# Fitting a minibinder to a methionine-rich surface

A protein surface rich in methionine poses an awkward problem of recognition. Its side chains are greasy and flexible, offering little directional bonding, and a partner must cover them while accommodating the charged groups nearby. The target here, an SCP2 sterol-binding domain-containing protein from Myxococcota, presents such a site.

Target sequence: MSTPAEIFEKIAAKAAENPSEAHAVDAIFQFDITGDDGGTFVLNMKSDNGGNFLSREPNPNAVATITVDGADWSAMVAGELDPMQAFMGGKIKIDGDMTAAMKLPGLMKLAQ

The starting binder is a helical protein of 75 residues with no reliably predicted position on the target.

Starting sequence: DLRGLPREEKLREVRELLTEAYRDYREEKRNATPEERREVLADFNERVLDILDRVDEEEKREVFRLLREVAREQQ

Predicted starting complex, target first:
């Protein structure tokens, strides 16, 4: 099972391969991953971002902050945990623009 | 477009659309391989985003509340 860091590095690498699709999201998302191997992961998909897509520094300009346990995050990415059940069961906390956060799965699909 | 409807009628239509979208999501997920499940979720999310674009800004929180109700009813 991939660690949270490995998952986010893969996402950033895929975004770098096709920046125009990543920049279409035009938003910054912060992930506060709890548990072992957790931490802060910030995906900067802003259209004016000419730098790195992934940072470990908290970003106050993130439109939404997603808090989820690392095991649950990895299970969802692997297809082992239904994200809707996770959301309904309180495993995913979203602070900020929830509408913007709904765009993340589309980005993940394109990066894969 | 729903924006011209009275709030109560608009939210009834939203609930119907969400009910249909979530039912389709569950059916597609049941038959999907692990790789396909990511696409199934993305398609469902796009349907929710389309619904959100058809309501007023102040109603978007209510759309998410209705989605949670629909999901619980269909568990």

All structures and binding outcomes here are computed, not measured in the laboratory. Each design makes replacements in the best binder so far, called the current lead.

## 1. Asparagine 45 to aspartate, leucine 49 to asparagine

Both residues lie in the binder's second helix and have no assignable contacts. Carrying these replacements, the binder forms a predicted interaction weaker than that of the starting design. It still has no settled position, so contacts cannot explain the decline. The starting design remains the lead.

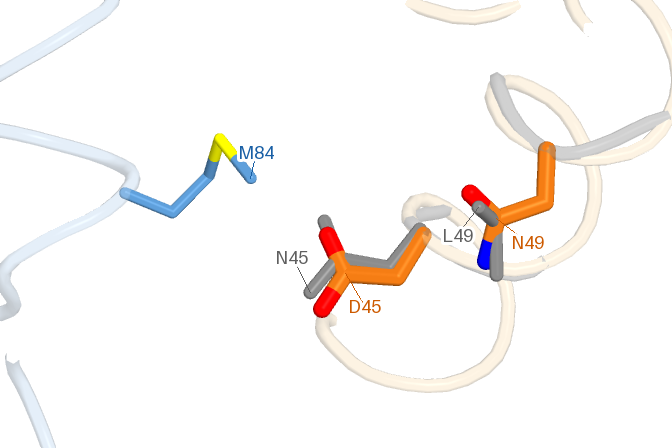
Asparagine 45 to aspartate and leucine 49 to asparagine, with the old binder overlaid on the new pose, old side chains gray, new ones orange and target Met84 blue. Each close-up shows one of several predicted models, with close polar atoms joined by dashes; only those that persist from model to model count as bonds in the text.

## 2. Arginine 38 to methionine, leucine 41 to serine

These second-helix residues likewise have no defined partners. Both are replaced, and the predicted outcome for binding is a large improvement. The binder now docks with Met38 against target Pro83, Pro105, Met108 and Lys109, and Ser41 against target Pro105. A flexible, uncharged side chain plausibly suits this largely nonpolar patch, although this design cannot apportion credit. Both replacements are carried forward.

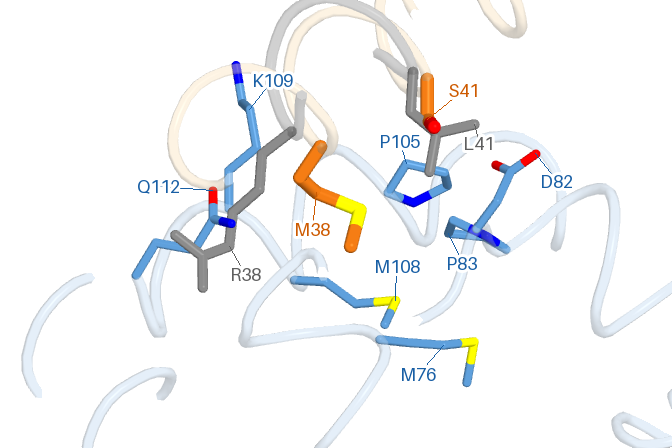
Arginine 38 to methionine and leucine 41 to serine, with target Asp82, Pro83, Pro105, Met108 and Lys109.

## 3. Alanine 42 to tyrosine, leucine 49 to tyrosine

On the second helix, Ala42 rests on target Pro105, and Leu49 on target Thr99, Met102 and Lys103. Modelling the two tyrosines suggests far poorer binding. No dependable pose survives, perhaps because one or both rings are too bulky. The current lead stands.

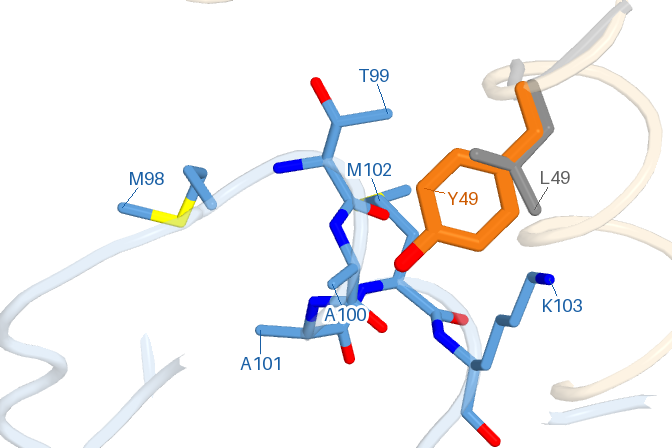
Leucine 49 to tyrosine, overlaid on the earlier pose, with target Thr99, Met102 and Lys103.

## 4. Arginine 68 to lysine

Arg68, in the binder's third helix, lies against target Met88. In the lysine variant, the binder's predicted hold on the target is stronger. Lys68 meets target Phe87. Since the charge is conserved, the gain may reflect the fit of a slimmer side chain. This design becomes the current lead.

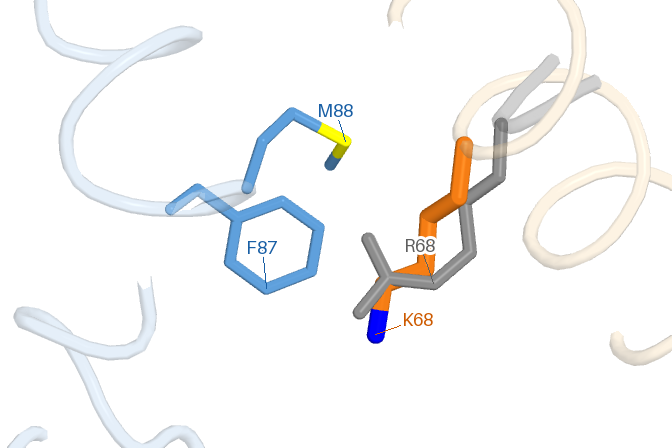
Arginine 68 to lysine, with target Phe87 and Met88.

## 5. Phenylalanine 64 to valine

Phe64, also in the third helix, covers target Met98, Thr99 and Met102. With valine, the modelled interaction is far weaker than that of the current lead. Val64 only grazes target Met98, apparently lacking the ring's reach, and target Met84 exchanges contact with binder Phe44 for binder Leu67. Phenylalanine stays.

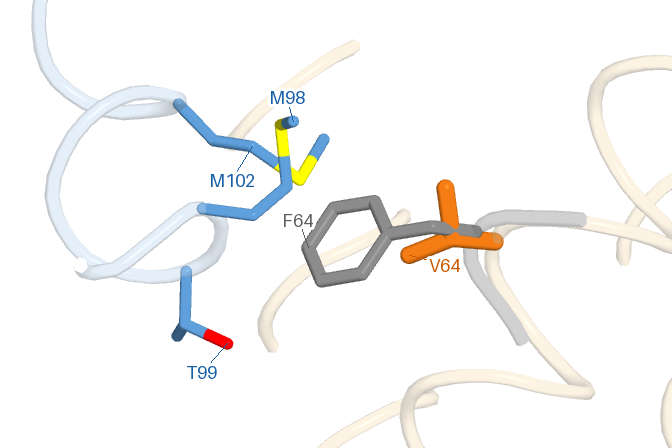
Phenylalanine 64 to valine, with target Met98, Thr99 and Met102.

## 6. Phenylalanine 64 to arginine, leucine 67 to valine

Binder Phe64 covers the same patch, while Leu67, a turn along, just brushes target Met84. The predicted outcome of replacing both is a steep decline in binding, and the binder loses its defined position. A charge on a nonpolar patch is a likely cause, though the valine may contribute. Neither is kept.

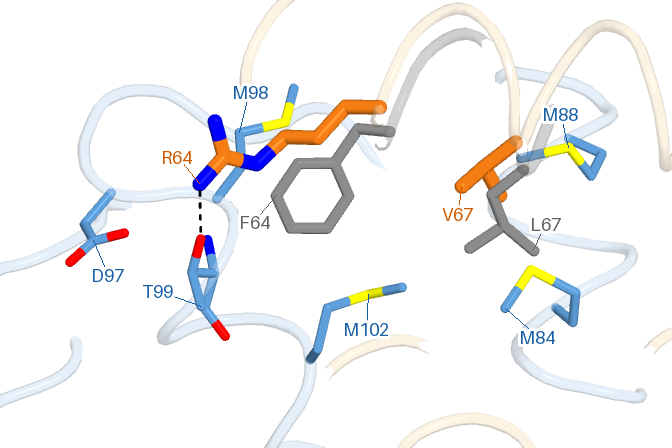
Phenylalanine 64 to arginine and leucine 67 to valine, with target Met84, Met98, Thr99 and Met102.

## 7. Asparagine 45 to glycine

From the second helix, Asn45 hydrogen-bonds to the backbone of target Met102 and touches that residue and target Pro105. With glycine, predicted binding improves over the current lead.

Gly45 scarcely reaches target Met102, but contacts appear elsewhere: binder Met38 meets target Gln112, binder Ser41 hydrogen-bonds to target Asp82, and binder Phe64 reaches target Phe87. Binder Arg37 loses its hydrogen bond to the backbone of target Gly79. Removing the side chain may let the surrounding surfaces settle together, outweighing the lost bonds. Glycine is carried forward.

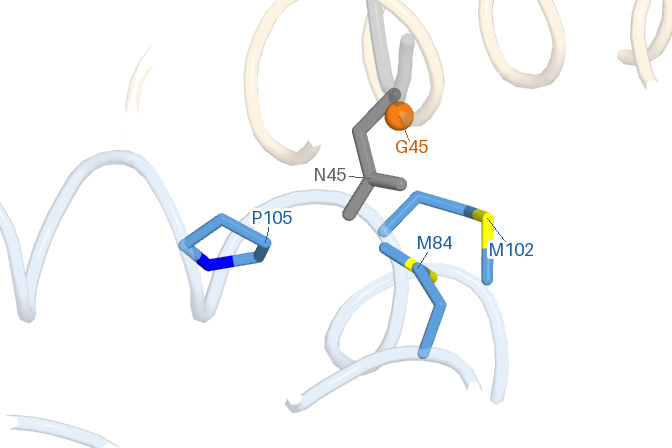
Asparagine 45 to glycine, with target Met84, Met102 and Pro105.

## 8. Phenylalanine 64 to valine, alongside glycine 45

Binder Phe64 now spans target Phe87, Met98, Thr99 and Met102. Modelling valine here suggests poorer binding. Val64 retains target Phe87 and Met98 but not Thr99 or Met102, and a new contact between binder Phe44 and target Met88 seems insufficient compensation. The ring is retained.

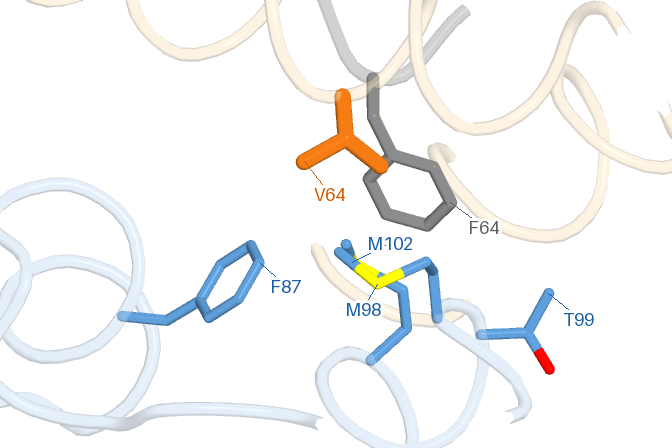
Phenylalanine 64 to valine, with target Phe87, Met98, Thr99 and Met102.

## 9. Lysine 29 to leucine, glutamine 74 to leucine

Lys29, in the binder's first helix, forms a salt bridge with target Asp82, while Gln74, in the third, has no lasting partner. In the double leucine variant, the predicted hold is about the same. Leu29 touches target Asp82, Leu74 stays unengaged, and binder Tyr25 gains a hydrogen bond to target Gln85. The salt bridge may be worth little, as is common near solvent. The lead is unchanged.

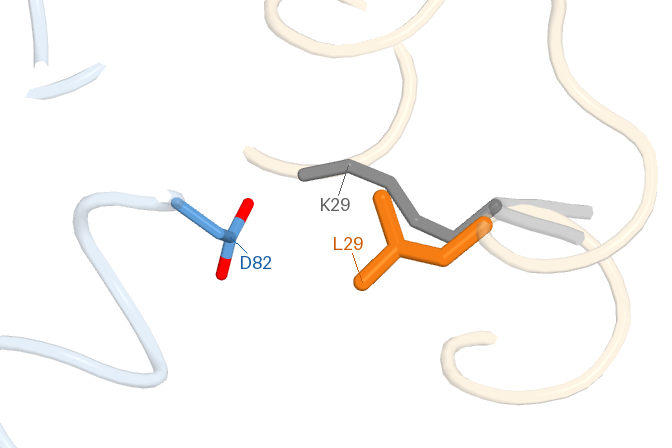
Lysine 29 to leucine, with target Asp82.

## 10. Tyrosine 25 to aspartate

First-helix Tyr25 hydrogen-bonds to target Asp82 and leans on target Met84. Carrying aspartate, the binder forms a predicted interaction that roughly matches that of the current lead. Asp25 sits near the like charge of target Asp82, which loses its bond to binder Ser41, while binder Arg37 regains its bond to target Gly79. The contacts do not readily explain this tolerance. Tyrosine stays.

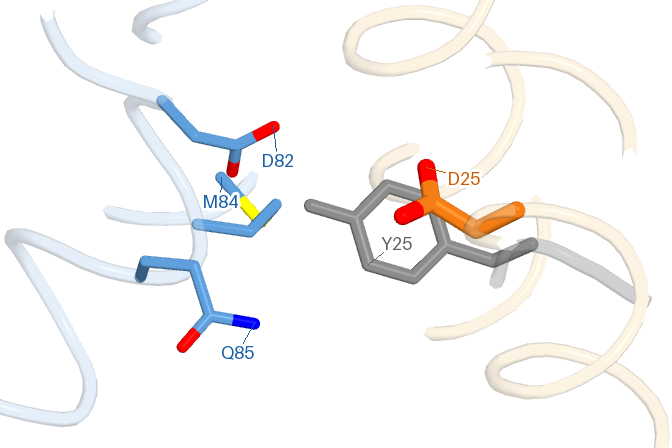
Tyrosine 25 to aspartate, with target Asp82, Met84 and Gln85.

## 11. Methionine 38 to phenylalanine

Binder Met38 nestles among target Pro83, Pro105, Met108, Lys109 and Gln112. The computed outcome of replacing it is a large decline in binding. Phe38 leaves both prolines for target Met76, Val77 and Gly79. Binder Ala42 also parts from target Pro105, and binder Tyr25 from target Met84. The rigid ring probably disturbs the binder's seating, and it is not kept.

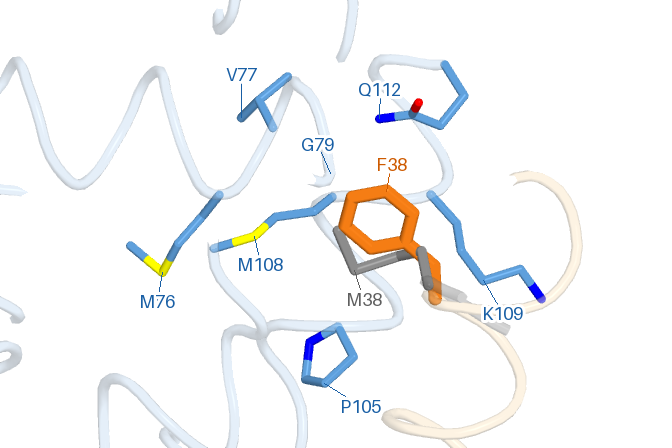
Methionine 38 to phenylalanine, with target Met76, Val77, Gly79, Met108, Lys109 and Gln112.

## 12. Valine 48 to isoleucine

Second-helix Val48 contacts target Met102. With isoleucine, predicted binding holds about steady versus the current lead. Ile48 meets the same partner, so its extra carbon seems to add little. Valine remains.

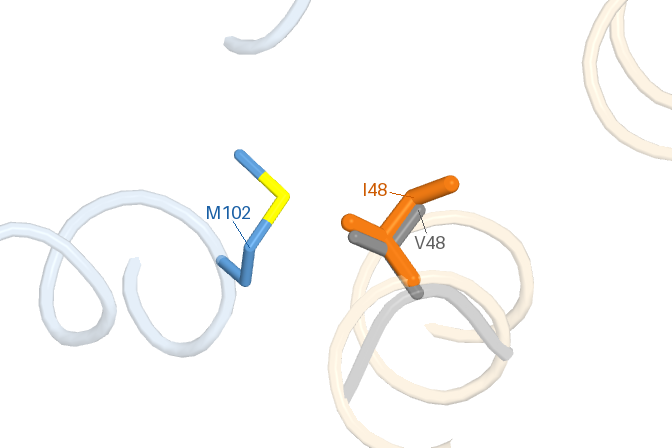
Valine 48 to isoleucine, with target Met102.

## 13. Methionine 38 to arginine

This replacement restores the starting residue where binder Met38 touches target Pro83, Pro105 and their neighbours. Modelling it suggests far poorer binding. Arg38 abandons the nonpolar patch and hydrogen-bonds to target Gln112 and the backbone of target Ala78, while binder Ala42 again loses target Pro105. Polar bonds apparently cannot substitute for the packing of methionine, whose contribution this design isolates. The lead keeps Met38.

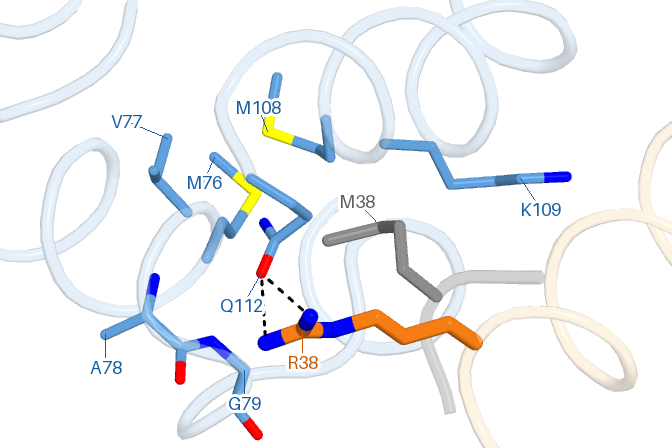
Methionine 38 to arginine, with target Ala78, Met108, Lys109 and Gln112.

## 14. Glutamate 39 to arginine

Second-helix Glu39 lies along target Lys109 and forms a salt bridge with it. In the arginine variant, the predicted hold is essentially unchanged. Arg39 hardly meets the lysine, suggesting that the ion pair is dispensable. The current lead stands.

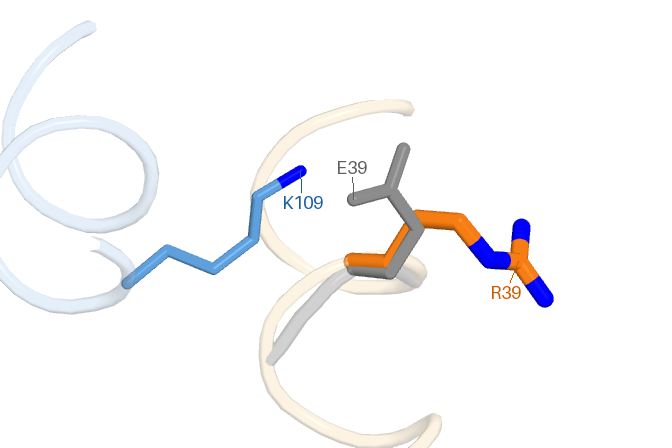
Glutamate 39 to arginine, with target Lys109.

## 15. Alanine 42 to proline

Binder Ala42 sits against target Pro105. Carrying proline, the binder has a far weaker predicted interaction than the current lead and cannot be placed reliably. Proline lacks the backbone hydrogen that helical bonding needs, and it may also crowd a close contact, as tyrosine may in design 3. Alanine stays.

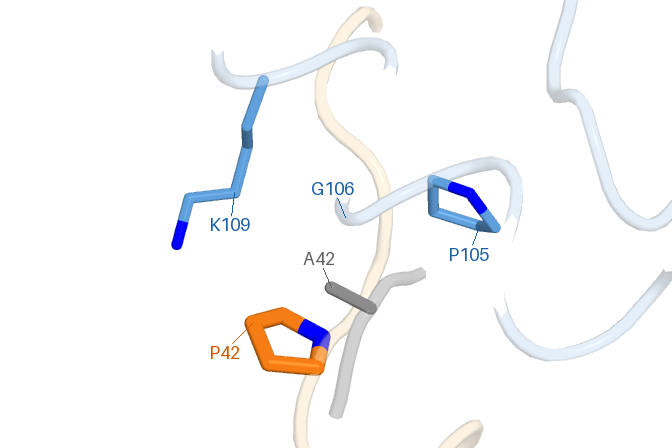
Alanine 42 to proline, overlaid on the earlier pose, with target Pro105, Gly106 and Lys109.

## 16. Glutamate 39 to aspartate

Binder Glu39, paired with target Lys109, is shortened by one carbon. The predicted outcome for binding is no appreciable change. Asp39 preserves both the contact and the salt bridge, consistent with a permissive position. The lead is unchanged.

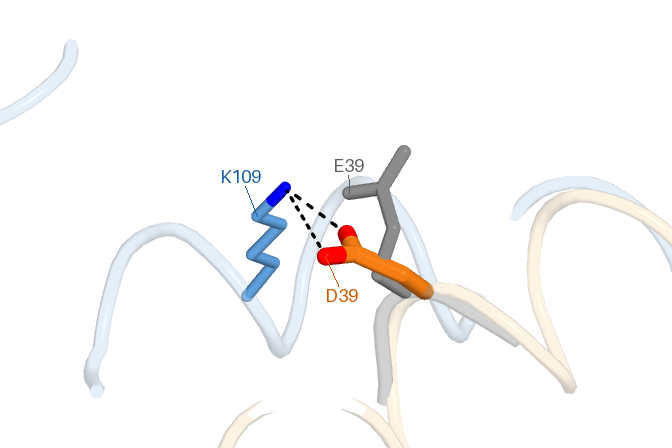
Glutamate 39 to aspartate, with target Lys109.

## What this target wants from a binder

The best binder is design 7, predicted to bind far better than the start and with a confidently modelled interface. It carries arginine 38 to methionine, leucine 41 to serine, asparagine 45 to glycine and arginine 68 to lysine.

Final sequence: DLRGLPREEKLREVRELLTEAYRDYREEKRNATPEERMEVSADFGERVLDILDRVDEEEKREVFRLLKEVAREQQ

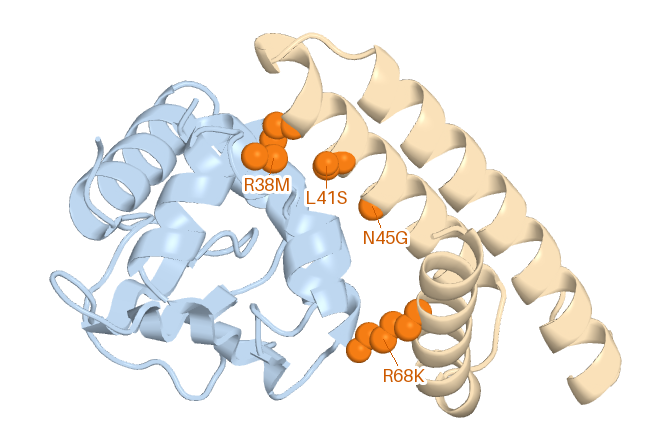
The final complex, with the target pale blue, the binder pale orange and side chains that differ from the start as orange spheres.

The predictions favor nonpolar anchors of particular shapes: a flexible methionine at binder position 38 against target Pro83, Pro105 and Met108, and a broad phenylalanine at 64 across target Phe87, Met98, Thr99 and Met102. Between these anchors they favor small residues, alanine at 42 and glycine at 45, and at 68 they prefer lysine to arginine. Binder Ser41 and Leu49 belong to the interface, but neither is tested alone.

The modelled interface tolerates the replacements tried at polar binder positions 25, 29 and 39, and isoleucine at 48, so fit appears to matter more than salt bridges. The predictions argue against phenylalanine or arginine at 38, valine at 64 and proline at 42. On the less direct evidence of paired replacements, they also discourage arginine at 64 and tyrosines together at 42 and 49.